Minibinder variants against a GlxA family transcriptional regulator

The starting design was a helical minibinder of 83 residues: GEEELEKIAKAKVEEIAKLPTSEEKIEGAKKVVDSYAKKGLYKDARIFMQALADAAEAGEENSLTQEDLQVIQEHLVRVYHAN

Its target was a Burkholderiaceae GlxA family transcriptional regulator with an amidase domain, possibly represented here by a single domain: MQVAMMLYAGFQLLEVSDAMDVFHEANRLHEQAFYEPHLLGPSCGNVLASSGAALATADCYAHATSAFDIVVVPGSPLAEMTPDRRQVVEWLRHAGAATPRIASLSGGALLVARAGLADRHWITTDRRYVKRLADEFPSTHAFASEACLKDGKLYSSGSARAGLHLALALVREDLGAQTADRIGASLGLQLSAAKALPRVRTH

The two are predicted to dock like this:
């Protein structure tokens, strides 16, 4: 499975790192490089997250192949329009349209919608973008929800842990529920260490 | 406007959240979704879904859970594609 992780200035590091760790753990448990993540950036160099950390990219949008099985579009806590976000939208408009599965992480829904990939679809996103999506893209049916939503090839979550949850949903489809549950237990489920109350776990 | 739809949605979700079991909560929410889908009402449905999601996020005892919301969201997509 070829996975494009789309990076741009100000991306949410947690969303990307969670997804990468899920895919890495899936490979470890499957004992094969079943998932092959590729970090894509505007310049085949370092991309600065909103937190100030940088991730190195070996690939860039101008040279990346369009033969990905999964495209992961992270959000950003920064509401700025930058030239590299425009590059993300243009890449998604062409290469993303051919991709069998698109994972929209939180505010990444705005980039997916701008690429025309959410037209006539239900999508969940970060609460801050719901009104903007509804106003700018009338055929996109957006609301804020932490629960994962699949509509056709479009996977979405508005959770701060969307990278974890959507990557687990993809692993569940590809390698089965037991593998996904084992990964979740090892990476994420300890995070809701709230005591023994009968409620839905929050991440 | 949307404010009136938000009030209607909140009232419906409050009634659903008070139902005693997850099965009853899910069925109550599905009926509302089915009614909107039958009429082709997308705005009403997303505002209702927003109110459901807000209730699940609040995490109050005996309220809608994230697992309940997951089932309702799957139904939403299925019903709107069937139309």
């Amino acid at each position: 499975m070829q996975v494009a992780m789309m990076l741009y200035a100000g991306f949410q590091l947690l969303e990307v790192s969670d997804a990468m760790d899920v895919f890495h753990e899936a490979n470890r448990l499957h004992e094969q490089a079943f998932y092959e993540p590729h970090l894509l950036g505007p310049s085949c160099g370092n991309v600065l997250a909103s937190s100030g950390a940088a991730l190195a990219t070996a690939d860039c949008y101008a040279h990346a192949t369009s033969a990905f099985d999964i495209v992961v579009v992270p959000g950003s806590p920064l509401a700025e329009m930058t030239p590299d976000r425009r590059q993300v939208v243009e890449w998604l408009r062409h290469a993303g349209a051919a991709t069998p599965r698109i994972a929209s992480l939180s505010g990444g829904a705005l980039l997916v919608a701008r690429a025309g990939l959410a037209d006539r679809h239900w999508i969940t996103t970060d609460r801050r973008y719901v009104k903007r999506l509804a106003d700018e893209f009338p055929s996109t049916h957006a609301f804020a929800s932490e629960a994962c939503l699949k509509d056709g090839k479009l996977y979405s979550s508005g959770s701060a842990r969307a990278g974890l949850h959507l990557a687990l949903a993809l692993v569940r489809e590809d390698l089965g529920a037991q593998t996904a549950d084992r990964i979740g237990a090892s990476l994420g489920l300890q995070l809701s260490a709230a005591k023994a109350l009968p409620r839905v776990r929050t991440h | 406007g949307e404010e009136e739809l938000e009030k209607i949605a909140k009232a419906k979700v409050e009634e659903i959240a008070k139902l005693p079991t997850s099965e009853e909560k899910i069925e109550g929410a599905k009926k509302v979704v089915d009614s909107y889908a039958k009429k082709g009402l997308y705005k009403d449905a997303r505002i209702f879904m927003q109110a459901l999601a807000d209730a699940a996020e609040a995490g109050e005892e005996n309220s809608l859970t994230q697992e309940d919301l997951q089932v309702i969201q799957e139904h939403l997509v299925r019903v709107y594609h069937a139309n």

Nothing was measured at the bench, and all structures and outcomes described here were computed.

The binder rested its third and fourth helices against strands and loops of the target. From helix 3, Tyr42, Arg46, Met49, Gln50 and Ala53 followed the target's His141 to Ser145 stretch, while Asp54 and Glu57 formed salt bridges with target Arg127. From helix 4, Gln73, Leu76, Val77 and Tyr80 covered a hydrophobic surface made of the target's Trp122, Phe143 and Leu149, and His81 hydrogen bonded to target Asp151.

Round 1 tried Glu57Ser in helix 3, where the glutamate paired with target Arg127 and lay against the like-charged Glu146. Predicted affinity fell sharply. The variant could not be placed reliably on the target, possibly because serine is too short to reach these loops.

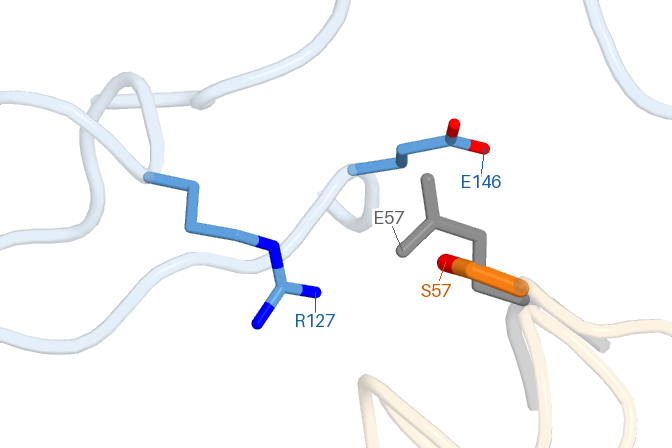
Glu57Ser near target Arg127 and Glu146, with the old side chain in gray, the new one in orange and target residues in blue. Here and below, any dashes link polar atoms that lie close in one sampled model; the text counts only contacts that most of the models share.

Round 2 made Ala53Gln + Gln66Asn. The alanine sat against target Ser145, and the glutamine, in helix 4, grazed target Glu146 and Ala147. The calculation strongly disfavored the pair, and no dependable binding mode emerged. A larger residue at 53 may have crowded the interface, but neither edit was tested alone.

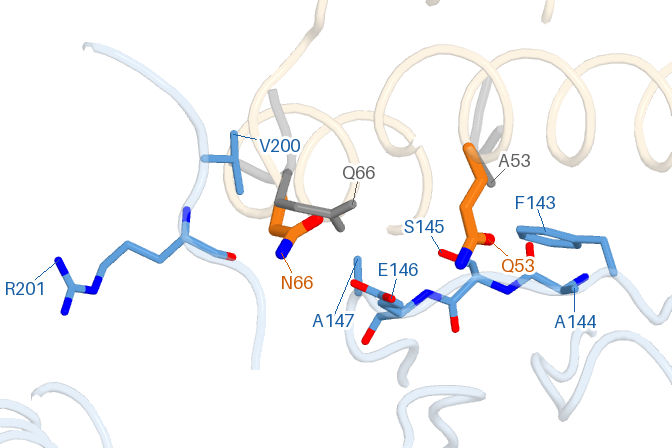
Ala53Gln + Gln66Asn with the target's Phe143 to Ala147 stretch.

In round 3, Asp54Gln replaced a helix 3 aspartate that was salt bridged to target Arg127. Predicted affinity was essentially unchanged, and the starting design remained the parent sequence. Gln54 only brushed that arginine, and binder Glu57 traded its own salt bridge for a hydrogen bond to the backbone of target Glu146. The charge pairs therefore seemed dispensable.

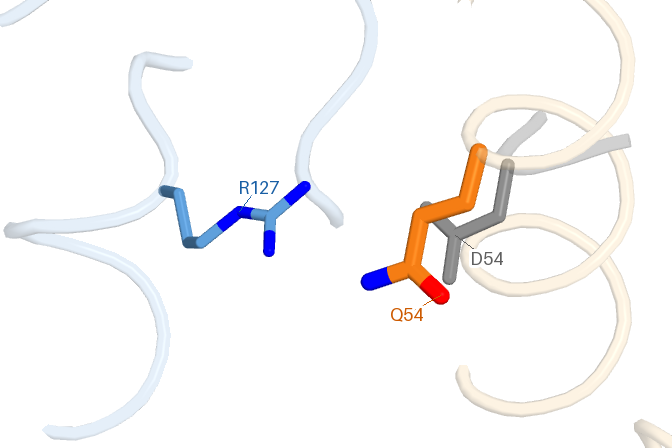
Asp54Gln beside target Arg127.

Round 4 introduced Arg46Pro in helix 3, where the arginine leaned on target Ala142. The variant was inferior by the score. Pro46 and binder Ala45 met target Trp122, but the binder's Tyr42, Leu69 and Leu76 came away from target Trp122, Ala147 and Phe143, respectively. Proline cannot donate a backbone hydrogen bond and may have distorted the helix.

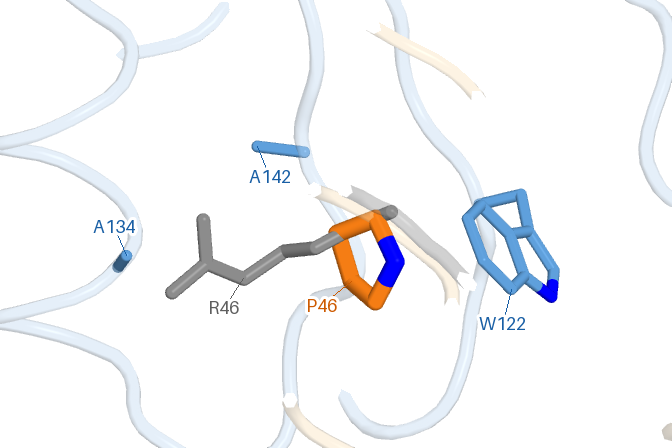
Arg46Pro with target Trp122, Ala134 and Ala142.

Round 5 made Thr65Val at a binder loop position with no persistent target contact. Predicted affinity rose substantially, and the variant became the parent sequence. Valine did not engage the target either, although neighboring Gln66 gained a hydrogen bond to the backbone of target Ala147. The start of helix 4 may have settled differently, but the contacts do not explain so large a gain.

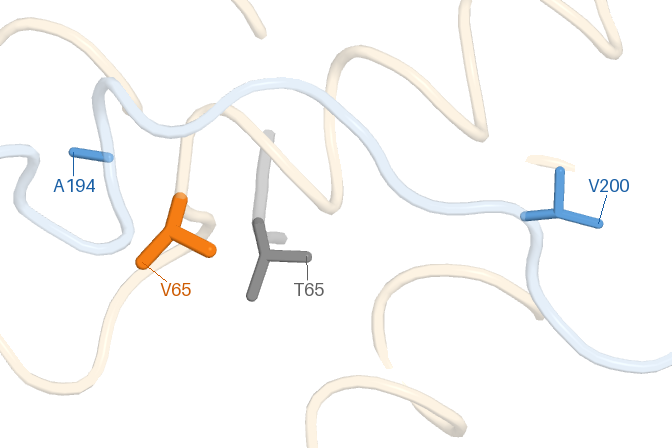
Thr65Val with target Ala194 and Val200.

Round 6 combined Gln66Met + Gln73Ile in helix 4. Gln66 held its new backbone bond, while Gln73 lay on target Phe143 and Leu149 and hydrogen bonded to target Ser145 and the backbone of Ala147 and Cys148. The pair was computed to be favorable and was carried forward. Met66 rested on target Ala147, and Ile73 kept the hydrophobic contacts without the hydrogen bonds. The binder shifted, moving Ala53 onto target Phe143, while Glu57 gave up target Arg127 and bonded to Ser145. Nonpolar side chains probably suit this patch, though the credit cannot be divided between the edits.

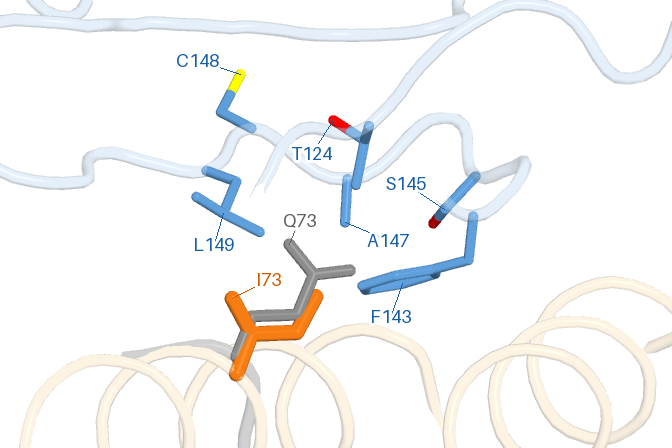
Gln73Ile among target Phe143, Ser145, Ala147, Cys148 and Leu149.

Round 7 tested Ala53Gly + Tyr80Leu, at residues touching target Phe143 and Trp122, respectively. The result was far inferior by the score, with no trustworthy placement of the binder. Glycine may have loosened helix 3, and leucine may have been a poor substitute for an aromatic ring against tryptophan.

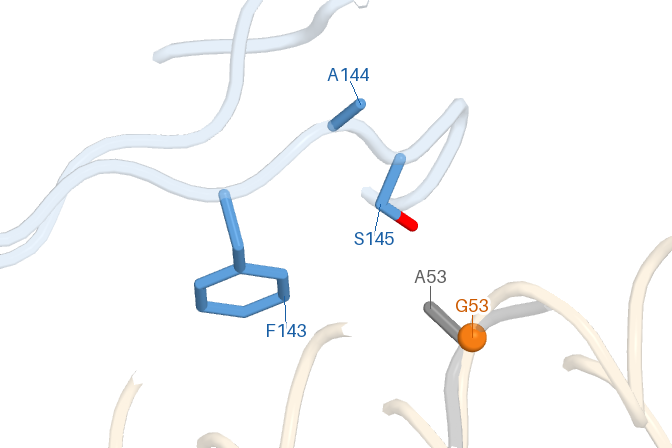
Ala53Gly near target Phe143, Ala144 and Ser145.

Round 8 made Arg46Asp, at an arginine that by now lay across target Trp122, His141 and Ala142. Predicted affinity fell steeply. Asp46 still touched Trp122 and His141 and even hydrogen bonded to the histidine, but it lost Ala142, and the binder moved. As with proline, the site seemed to miss the arginine's reach, and shielding a carboxylate from water may have added a cost.

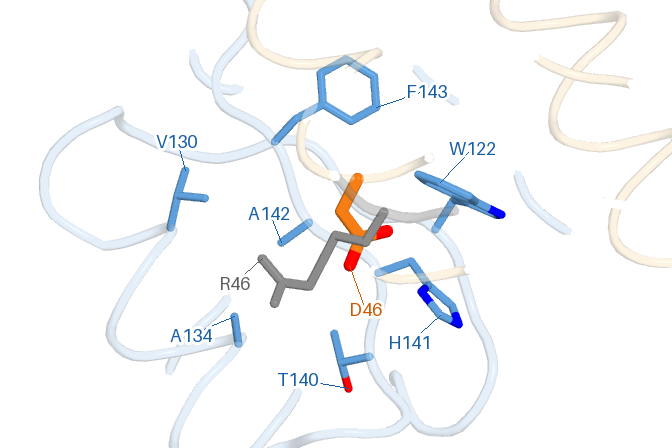
Arg46Asp with target Trp122, His141 and Ala142.

In round 9, Glu57His replaced a side chain that hydrogen bonded to target Ser145 and the backbone of Glu146, close to the latter's negative charge. The calculation had no real preference, so the parent sequence stayed. Histidine kept both bonds as the binder repositioned. Together with round 1, this suggested that reach and hydrogen bonding mattered more here than charge.

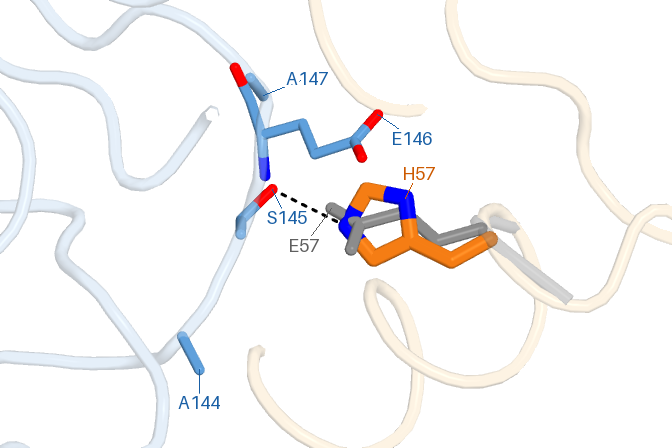
Glu57His beside target Ser145 and Glu146.

Round 10 tried Gln70Phe in helix 4, where the glutamine bonded to the backbone of target Cys148. Predicted affinity held level, and the edit was not kept. In a shifted complex, Phe70 lay against target Arg199 and Val200, and this packing perhaps offset the lost hydrogen bond.

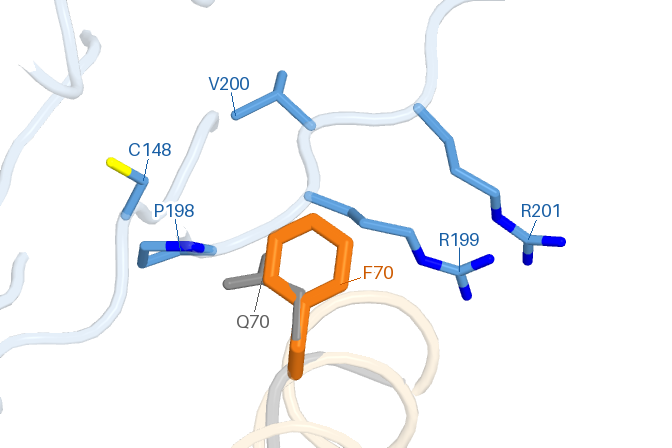
Gln70Phe with target Cys148, Arg199 and Val200.

Round 11 made Ala37Ile in helix 2, at a residue with no lasting target contact. The calculation favored the edit, and it joined the parent sequence. Ile37 only skimmed target Trp122, but binder Tyr80 gained packing against target Arg120 and His141 and a hydrogen bond to the histidine. The benefit was plausibly indirect, through better seating of that tyrosine.

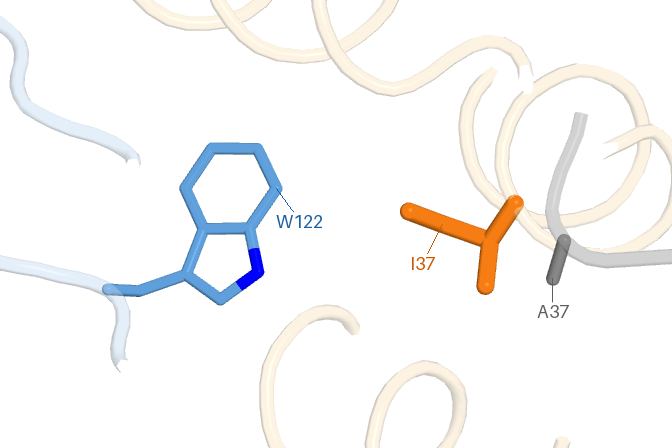
Ala37Ile near target Trp122.

Round 12 introduced Met49Arg + Met66Glu, at methionines that covered target Phe143 and Ala147, respectively. The pair was computed to be highly unfavorable, and the binder's position became uncertain. Both edits put a charge where there had been nonpolar packing, and either could have been responsible.

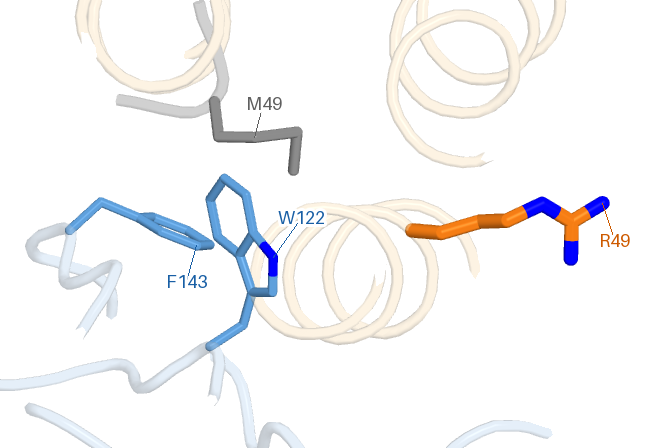
Met49Arg with target Trp122 and Phe143.

Round 13 paired Val65Thr + Arg78Glu, in the binder's loop and helix 4, where neither residue consistently touched the target. Predicted affinity hardly moved, and the parent sequence was retained. The new residues also made no regular contact. Because this undid the round 5 edit, either valine mattered less in the newer background or Glu78 compensated for its loss.

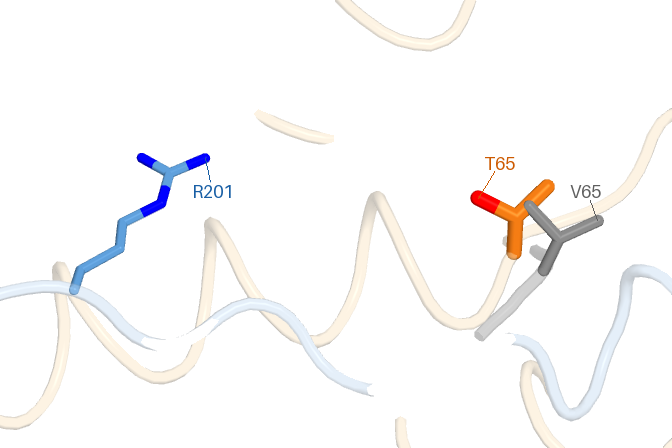
Val65Thr with target Arg201.

Round 14 made Met49Ala + Tyr80Val. Met49 lay on target Phe143, while Tyr80 spanned target Arg120, Trp122 and His141. The variant was heavily disfavored by the calculation. Ala49 still touched the phenylalanine, but Val80 kept only the tryptophan, and binder His81 lost its packing against target Asp151. The smaller side chains probably buried too little of the aromatic surface.

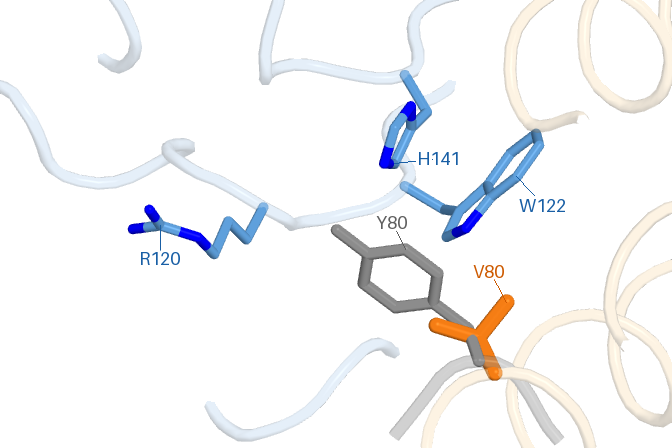
Tyr80Val with target Arg120, Trp122 and His141.

Round 15 tested Leu69Phe + Tyr80Val, changing the same tyrosine along with a helix 4 leucine that lightly touched target Ser145 and Ala147. Predicted affinity fell. Phe69 reached target Phe143 and Ala147, but binder Ile73 came off Phe143, and Val80 again held only target Trp122. The missing tyrosine was a likely cause, although it was never changed alone.

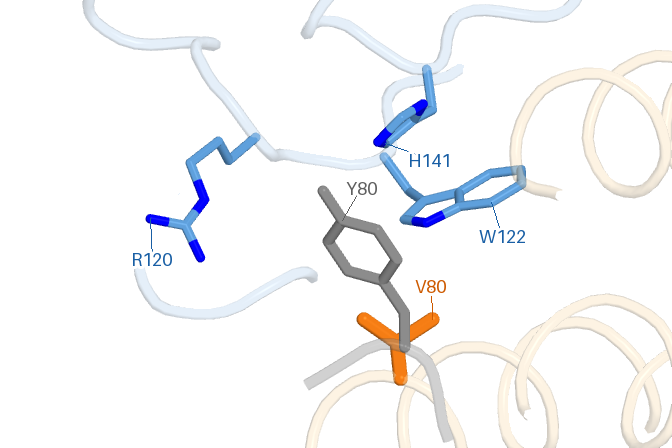
Tyr80Val beside the target's Arg120, Trp122 and His141.

Round 16 tried Leu76Met + Val77Trp in helix 4, where the leucine met target Trp122 and the valine met target Asp151. The variant was markedly inferior by the score. Both contacts survived, and Trp77 added a hydrogen bond to the aspartate, so the local contacts do not account for the drop. The bulk of tryptophan, or a new approach of binder Glu2 to the like-charged target Asp135, may have contributed.

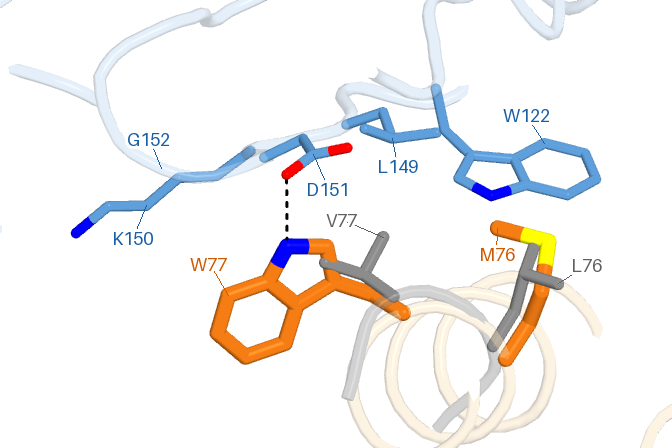
Leu76Met + Val77Trp with target Trp122, Leu149 and Asp151.

The best design overall came from round 11 and carried Ala37Ile + Thr65Val + Gln66Met + Gln73Ile. Its interface was modelled with confidence, and its predicted affinity was far above that of the start.

Its sequence was: GEEELEKIAKAKVEEIAKLPTSEEKIEGAKKVVDSYIKKGLYKDARIFMQALADAAEAGEENSLVMEDLQVIIEHLVRVYHAN

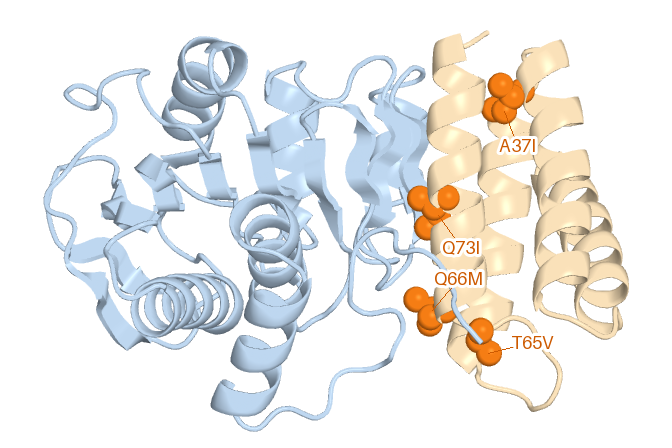
The whole final complex, with the target in pale blue, the binder in pale orange and the side chains that differ from the start as orange spheres.

Against this target, the predictions favor a binder that covers the target's Trp122, Phe143, Ala147 and Leu149 with largely nonpolar side chains. In the binder, that means methionine at 49, a small alanine at 53, the combination of Met66 and Ile73, and moderately sized Leu76 and Val77. Around target Trp122 and His141, they favor a long arginine at binder position 46 and a tyrosine at 80 that can both pack and hydrogen bond. Binder Ile37 and Val65 appear to help indirectly, with less consistent evidence for the valine.

The polar edge looks more tolerant. Binder position 57 suits a side chain long enough to hydrogen bond with the target's Ser145 loop, 54 accepts glutamine, and 70 accepts phenylalanine. The binder's Tyr42, Gln50 and His81 also sit in the interface but were not varied. The predictions disfavor proline or aspartate at binder position 46 and serine at 57. On the weaker evidence of paired edits, they also disfavor charges at 49 and 66, glycine or glutamine at 53, smaller residues at 49 and 80, and methionine at 76 together with tryptophan at 77.